The target is an ESAT-6-like protein from Mycobacteriaceae.

Target sequence: MADNILYNFGANAGSLTDINGMLNNIQEVRQDISSIFTTLMSVYEGEGAAALSAAHQRIDGMLDEAVNTTVNTQKQAQDQQDAMQSLDRANAAAF

Starting binder: EKNKKDPKDPKKFAKKMIERLIYLLKDPKKQLKDIIEKKKDDDGDVTEDLKKFLKSMEEIIEELEEIIEKLA

In silico complex, binder last:
């Protein structure tokens, strides 16, 4: 099986950028958020528990979407950096 | 110190736990804000996505603060 490429790419790509550190922090916070809401729903019942469940789903969904969008855009950042230099000259000419 | 699985005052417990959530969000929000400020000179799609991310985090914190006010 050719799984070695995924492991090597992940280790090198995940190392120590400010954005990756922030994203890792968010993913840890998502786990803490889930634990806290689960605990809250264990002590609340009825309408209170439903409201907490809805808030949890909305909050985690927003964080998940934002993380995934940022990860995808970060991977494109190097390619866009080179293209942005060429594009900046074209945009200045378009003034 | 001990786990509050069955607290005597559920509203006070819930408020405390949600305040903890807000606290936990402060550090990544600050990291995000600092990254955006550093990237202002380097314009790009990453910066726009990070600004939207920051706005989402601010909305999340506001929602948590509203829950605290309803529990108070």

All structures and binding outcomes here are computational predictions, not experimental measurements.

The first variant was M17I+P28A+V46A. In the starting binder, Met17 lay against the target's Ile36 and Leu40, Pro28 against its Ile26, and Val46 against its Thr73. The calculation strongly disfavored the combination. No reliable binding arrangement emerged, so the cause could not be traced to any one replacement.

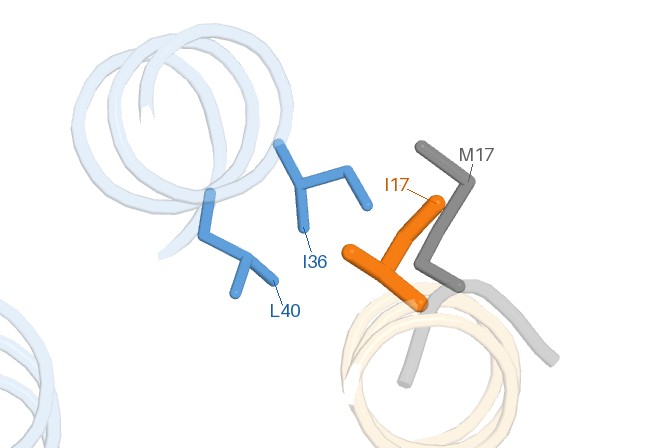
M17I beside target Ile36 and Leu40, with the old side chain gray, the new one orange and target residues blue. These views use one predicted model apiece and draw its polar contacts as dashes; some don't hold up in repeat predictions, and the text doesn't count them.

L21I+E63D+L64M changed binder Leu21, which touched target Ile33, Ile36 and Phe37, Glu63, which formed a salt bridge with target Arg58, and Leu64, which met target Ile59. Predicted binding was essentially unchanged, and the starting design remained the current lead. All those contacts survived, and Met64 also reached target Phe37. Keeping hydrophobic residues hydrophobic and the acid acidic probably preserved the fit.

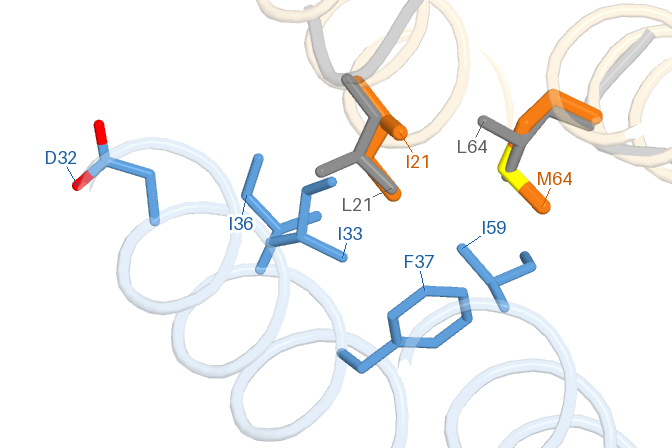
L21I and L64M with target Ile33, Ile36, Phe37 and Ile59.

Q31T+D49H replaced two hydrogen-bonding residues. Binder Gln31 bonded to target Asn25 and touched Met22, while Asp49 bonded to target Thr73 and touched Thr69. This variant was predicted to weaken binding sharply. Thr31 and His49 still met Met22 and Thr69 respectively, but both hydrogen bonds vanished, as did binder Ile18's contact with target Leu40. Threonine may have been too short and histidine too bulky.

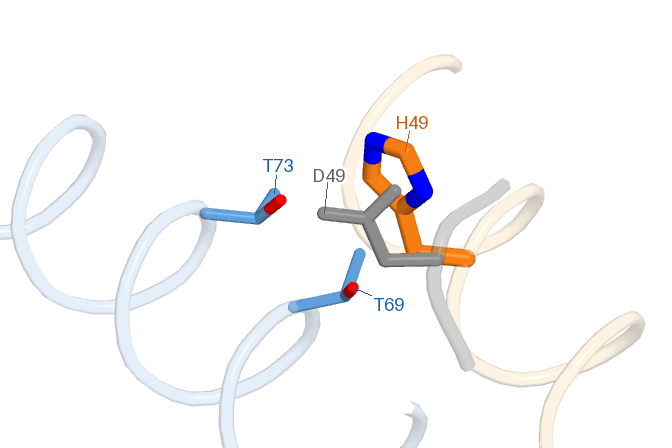
D49H near target Thr69 and Thr73.

In F13L+L50V+F53Y, the outgoing residues were Phe13, on target Thr39 and Val43, Leu50, on target Ile19, and Phe53, among target Met22, Ile26, Ala66 and Val67. The set was heavily disfavored and gave no trustworthy model of the complex. Burying tyrosine's hydroxyl among nonpolar side chains could have been costly, though either other replacement might have contributed.

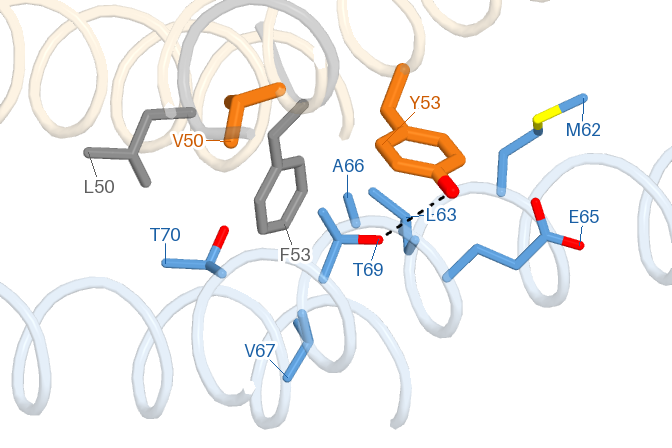
F53Y and L50V near target Ala66, Val67 and Thr70.

F13Y+D27Q again altered binder Phe13, along with Asp27, which hydrogen-bonded to target Asn25. The calculation showed no real preference, leaving the current lead in place. Tyr13 kept phenylalanine's contacts, while Gln27 had no lasting partner. Binder Glu59 and Glu63 gained packing on target Met62 and Ile59 respectively, perhaps offsetting the lost bond.

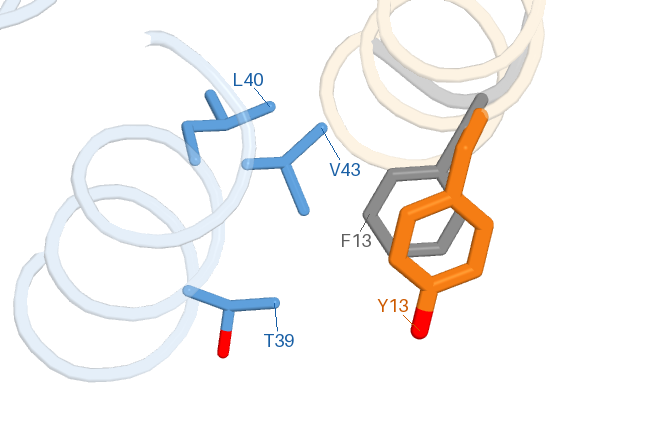
F13Y with target Thr39, Leu40 and Val43.

G44K+D45K affected the binder's second helix, where Gly44 made no consistent target contact and Asp45 only grazed target Thr73. Binding was predicted to weaken. The lysines engaged the target no more than their predecessors, so contacts offered no explanation. Positive charge near the start of a helix, where it opposes the helix dipole, was one possible cause.

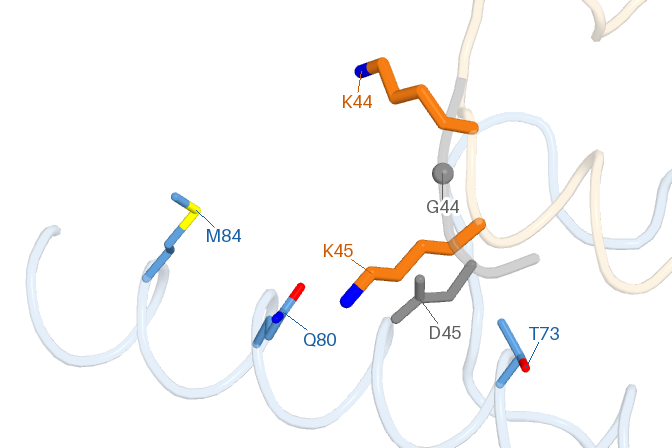
G44K and D45K near target Thr73, Gln80 and Met84.

P10R+F13N lay early in the binder's first helix. Pro10 brushed target Val43 and Tyr44, and Phe13 rested on target Thr39 and Val43. The calculation favored this variant, which became the current lead. Arg10 packed against Val43 and Tyr44, Asn13 made no stable contact, and binder Leu64 picked up target Phe37. Arginine's long side chain may have covered this patch well enough to make the phenylalanine dispensable.

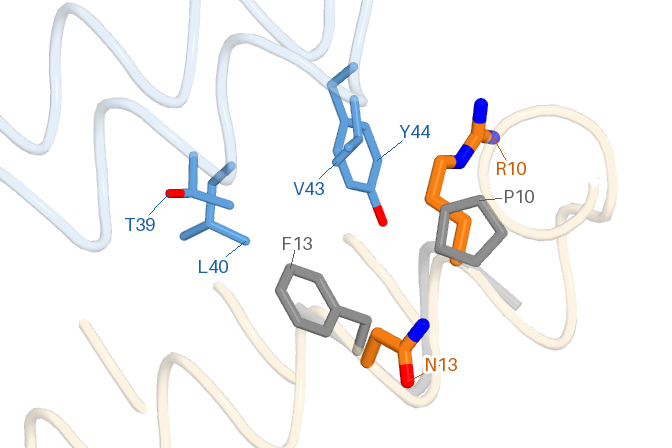
P10R and F13N with target Thr39, Val43 and Tyr44.

L24A+V46A trimmed binder Leu24, which touched target Val29 and Asp32, and Val46, which touched target Thr73. The pair was predicted to strengthen binding and was carried forward. Ala24 only skimmed Val29, while Ala46 kept Thr73. Binder Leu21 gained target Asp32 and binder Ile67 gained target Phe37, although binder Arg20, Asp49 and Leu50 lost some packing. Smaller side chains perhaps let the helices settle differently. V46A had also been in the first variant, so it was evidently not harmful in every setting.

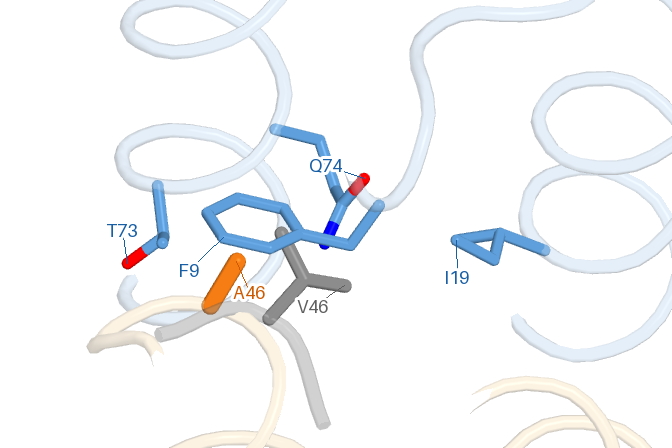
V46A near target Ile19, Thr73 and Gln74.

D34M+F53I+L64F came next. Binder Asp34 had no regular partner, Phe53 sat among target Met22, Leu23, Ile26, Ala66 and Val67, and Leu64 touched target Phe37 and Ile59. Predicted binding weakened greatly, and the binder could not be placed with confidence. Isoleucine may have underfilled the space that Phe53 occupied, but that replacement was not tested alone.

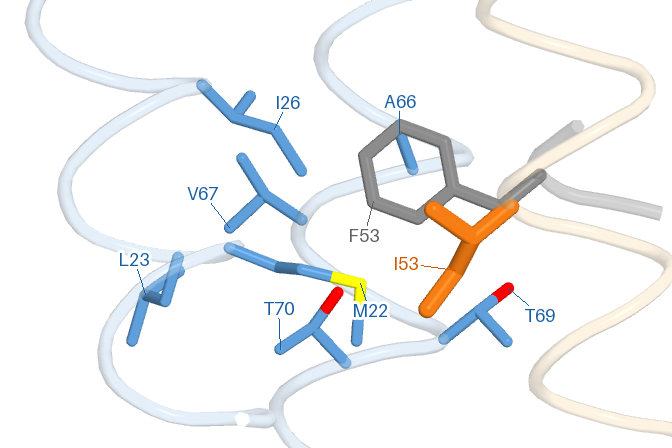
F53I with target Met22, Leu23, Ile26, Ala66 and Val67.

K39F+L64F paired the same replacement of Leu64 with one at binder Lys39, which had only slight contact with target Ser15. The calculation strongly disfavored it. Phe39 reached target Asn8, Phe9 and Ser15, and Phe64 added target Ile33. However, binder Arg10 lost target Tyr44, and binder Leu21 lost target Asp32 and Phe37. New contacts elsewhere may have come at the expense of the first helix's fit.

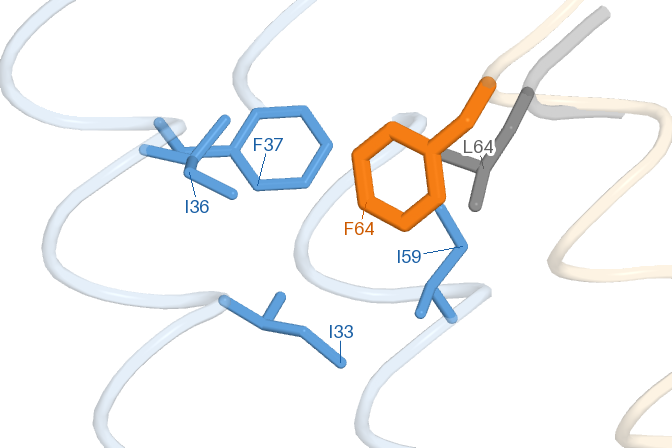
L64F with target Ile33, Ile36, Phe37 and Ile59.

M17R+L21S replaced binder Met17, on target Ile36, Thr39 and Leu40, and Leu21, on target Asp32, Ile33, Ile36 and Phe37. A large loss of binding was predicted. Arg17 still touched Ile36 and hydrogen-bonded to target Ser35, but Ser21 hardly reached its neighbors, and binder Lys38's salt bridge to target Asp18 disappeared. One hydrogen bond was probably poor compensation for lost hydrophobic packing.

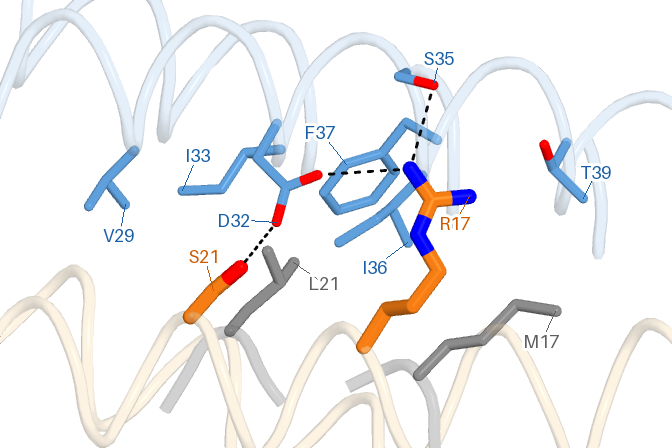
M17R and L21S with target Ile33, Ser35, Ile36 and Phe37.

In K4E+A14Y+I67V, the original Lys4 grazed target Val43, Ala14 touched target Tyr44, and Ile67 touched target Phe37. This variant was disfavored by the calculation. Glu4 had no settled contact, Val67 kept Phe37, and Tyr14 spread over target Leu40, Val43 and Tyr44. Binder Arg10 lost both Val43 and Tyr44, suggesting that the new ring crowded it out.

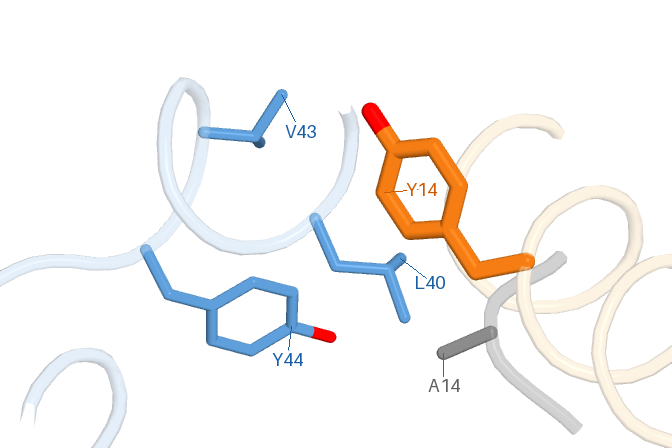
A14Y with target Leu40, Val43 and Tyr44.

L21Q+D49N+L50V involved binder Leu21, on the patch around target Ile33 and Phe37, Asp49, still bonded to target Thr73, and Leu50, now only brushing target Thr70. It was predicted to weaken binding severely, and no dependable complex was obtained. Like serine earlier, glutamine put a polar group where leucine and isoleucine had both fitted, a plausible but unisolated cause.

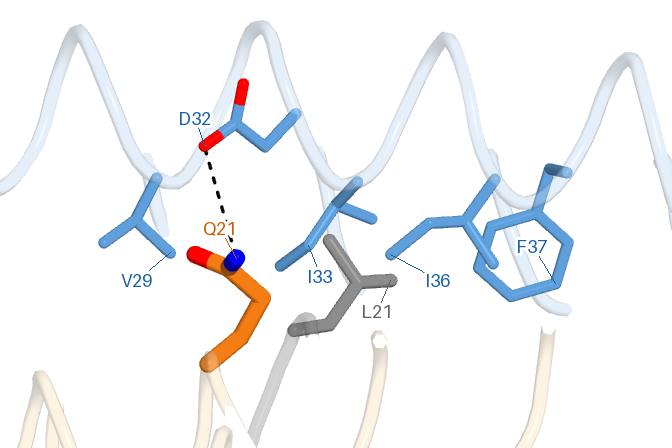
L21Q with target Asp32, Ile33, Ile36 and Phe37.

D49A+E63Q+L64F changed the second helix. Binder Asp49 touched target Thr69 and bonded to Thr73, Glu63 paired with target Arg58 and touched Ile59, and Leu64 met target Phe37 and Ile59. Binding was predicted to strengthen, making this the current lead. Ala49 packed on both threonines, and Gln63 exchanged the salt bridge for a hydrogen bond. Phe64 added target Ile33, while binder Ile18 gained target Phe37. Fuller hydrophobic packing plausibly helped, but L64F had also appeared in two disfavored variants, so its accompanying replacements mattered.

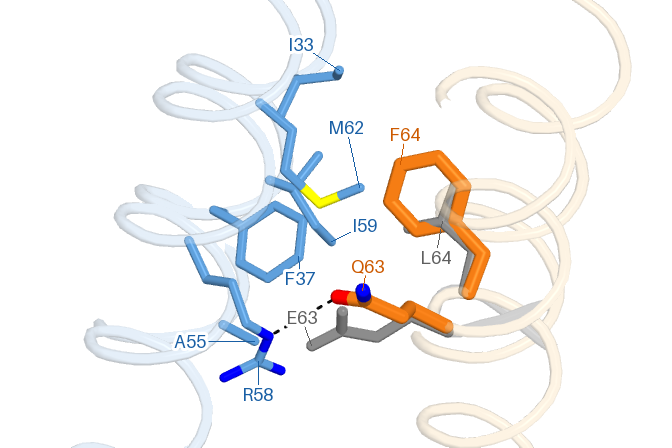
E63Q and L64F with target Ile33, Phe37, Arg58 and Ile59.

R10W+A49S revisited Arg10, on target Val43 and Tyr44, and Ala49, on target Thr69 and Thr73. The calculation heavily disfavored the pair and found no convincing placement for the binder. Rigid tryptophan may not have fitted where flexible arginine did, though serine's contribution could not be separated.

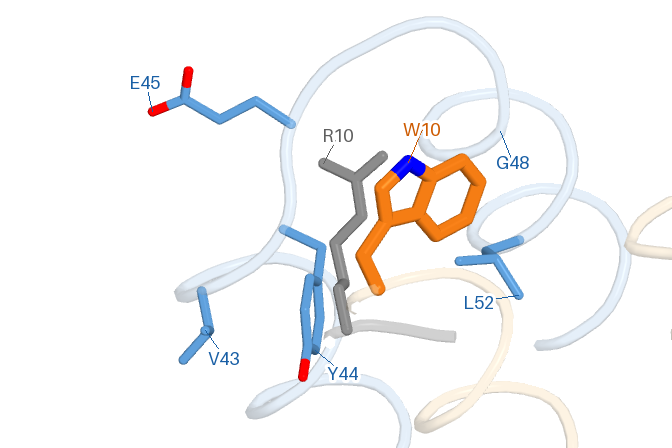
R10W with target Val43 and Tyr44.

L32E+K38Y replaced binder Leu32, which lay on target Met22, and Lys38, the salt-bridge partner of target Asp18. Predicted binding was far weaker. The binder docked differently, with Glu32 against target Ile36, Thr39 and Leu40, hydrogen-bonding to Thr39, and Tyr38 without a steady partner. Adding charge at a nonpolar contact while removing an ion pair probably undermined the original arrangement.

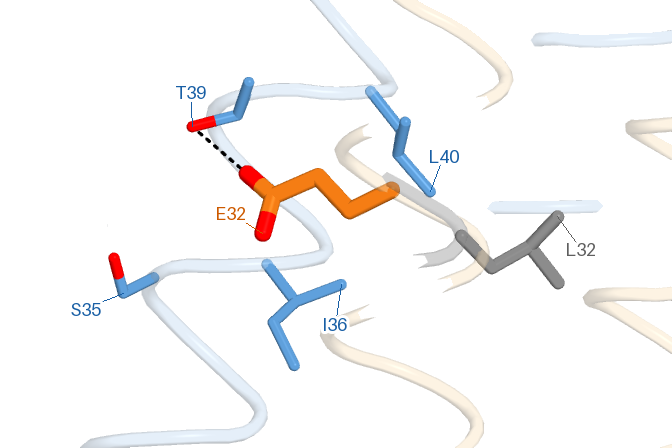
L32E near target Ile36, Thr39 and Leu40, with the old binder laid onto the new pose.

A24H+I60Y enlarged binder Ala24, which lightly touched target Val29, and Ile60, which nestled against target Ile59, Met62 and Leu63. This was strongly disfavored, with no credible bound structure. Either ring might have been too bulky to let the helices meet.

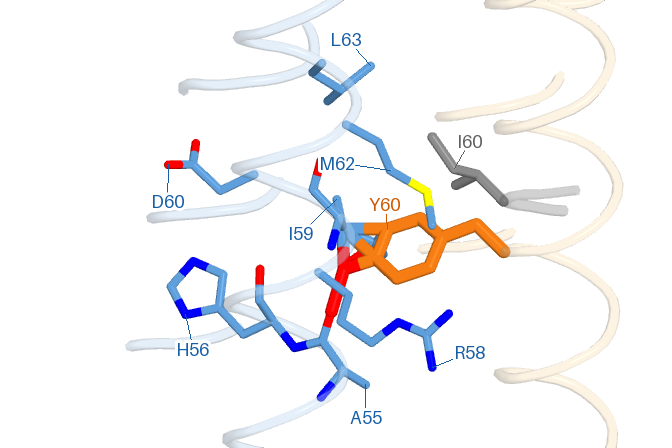
I60Y with target Ile59, Met62 and Leu63.

The best design overall was the lead reached with D49A+E63Q+L64F, which also carried P10R+F13N and L24A+V46A. It had a confidently modelled interface and was predicted to bind far more strongly than the starting design.

Final binder: EKNKKDPKDRKKNAKKMIERLIYALKDPKKQLKDIIEKKKDDDGDATEALKKFLKSMEEIIEQFEEIIEKLA

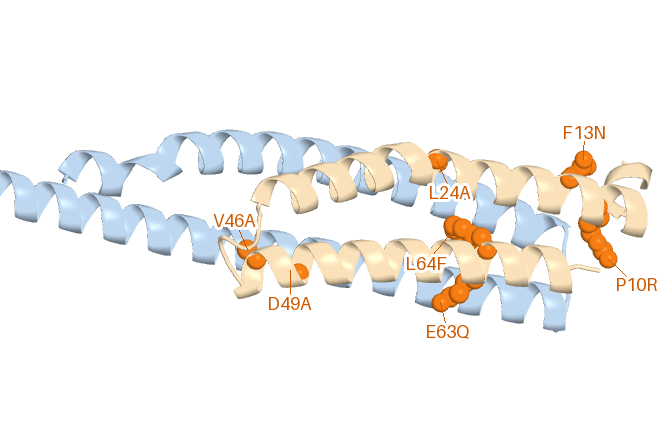
The final complex, with the target pale blue, the binder pale orange and side chains that differ from the start as orange spheres.

The predictions favored a binder that laid hydrophobic side chains from both helices along the target's helical surface. On the first helix, Met17, Ile18 and Leu21 covered target Ile33, Ile36, Phe37 and Leu40, while Leu32 and Ile35 met target Met22 and Ile19. On the second, Phe53 sat against target Met22, Ile26 and Val67, Ile60 against target Ile59, Met62 and Leu63, and Phe64 bridged target Ile33, Phe37 and Ile59.

Around that core, the favored design had alanine at binder positions 24, 46 and 49, and a long, flexible Arg10 over target Val43 and Tyr44. Its polar links ran from Gln31 to target Asn25, from Lys38 to target Asp18, and from Gln63 to target Arg58, whose partner did not need to be charged.

The calculations argued against polar or charged residues at binder positions 17, 21 and 32, against replacing Phe53, against lysines at 44 and 45, and against new rings at 10, 14, 24, 39 or 60. Because every variant combined replacements, these preferences remained inferences, and additional contacts alone did not guarantee better predicted binding.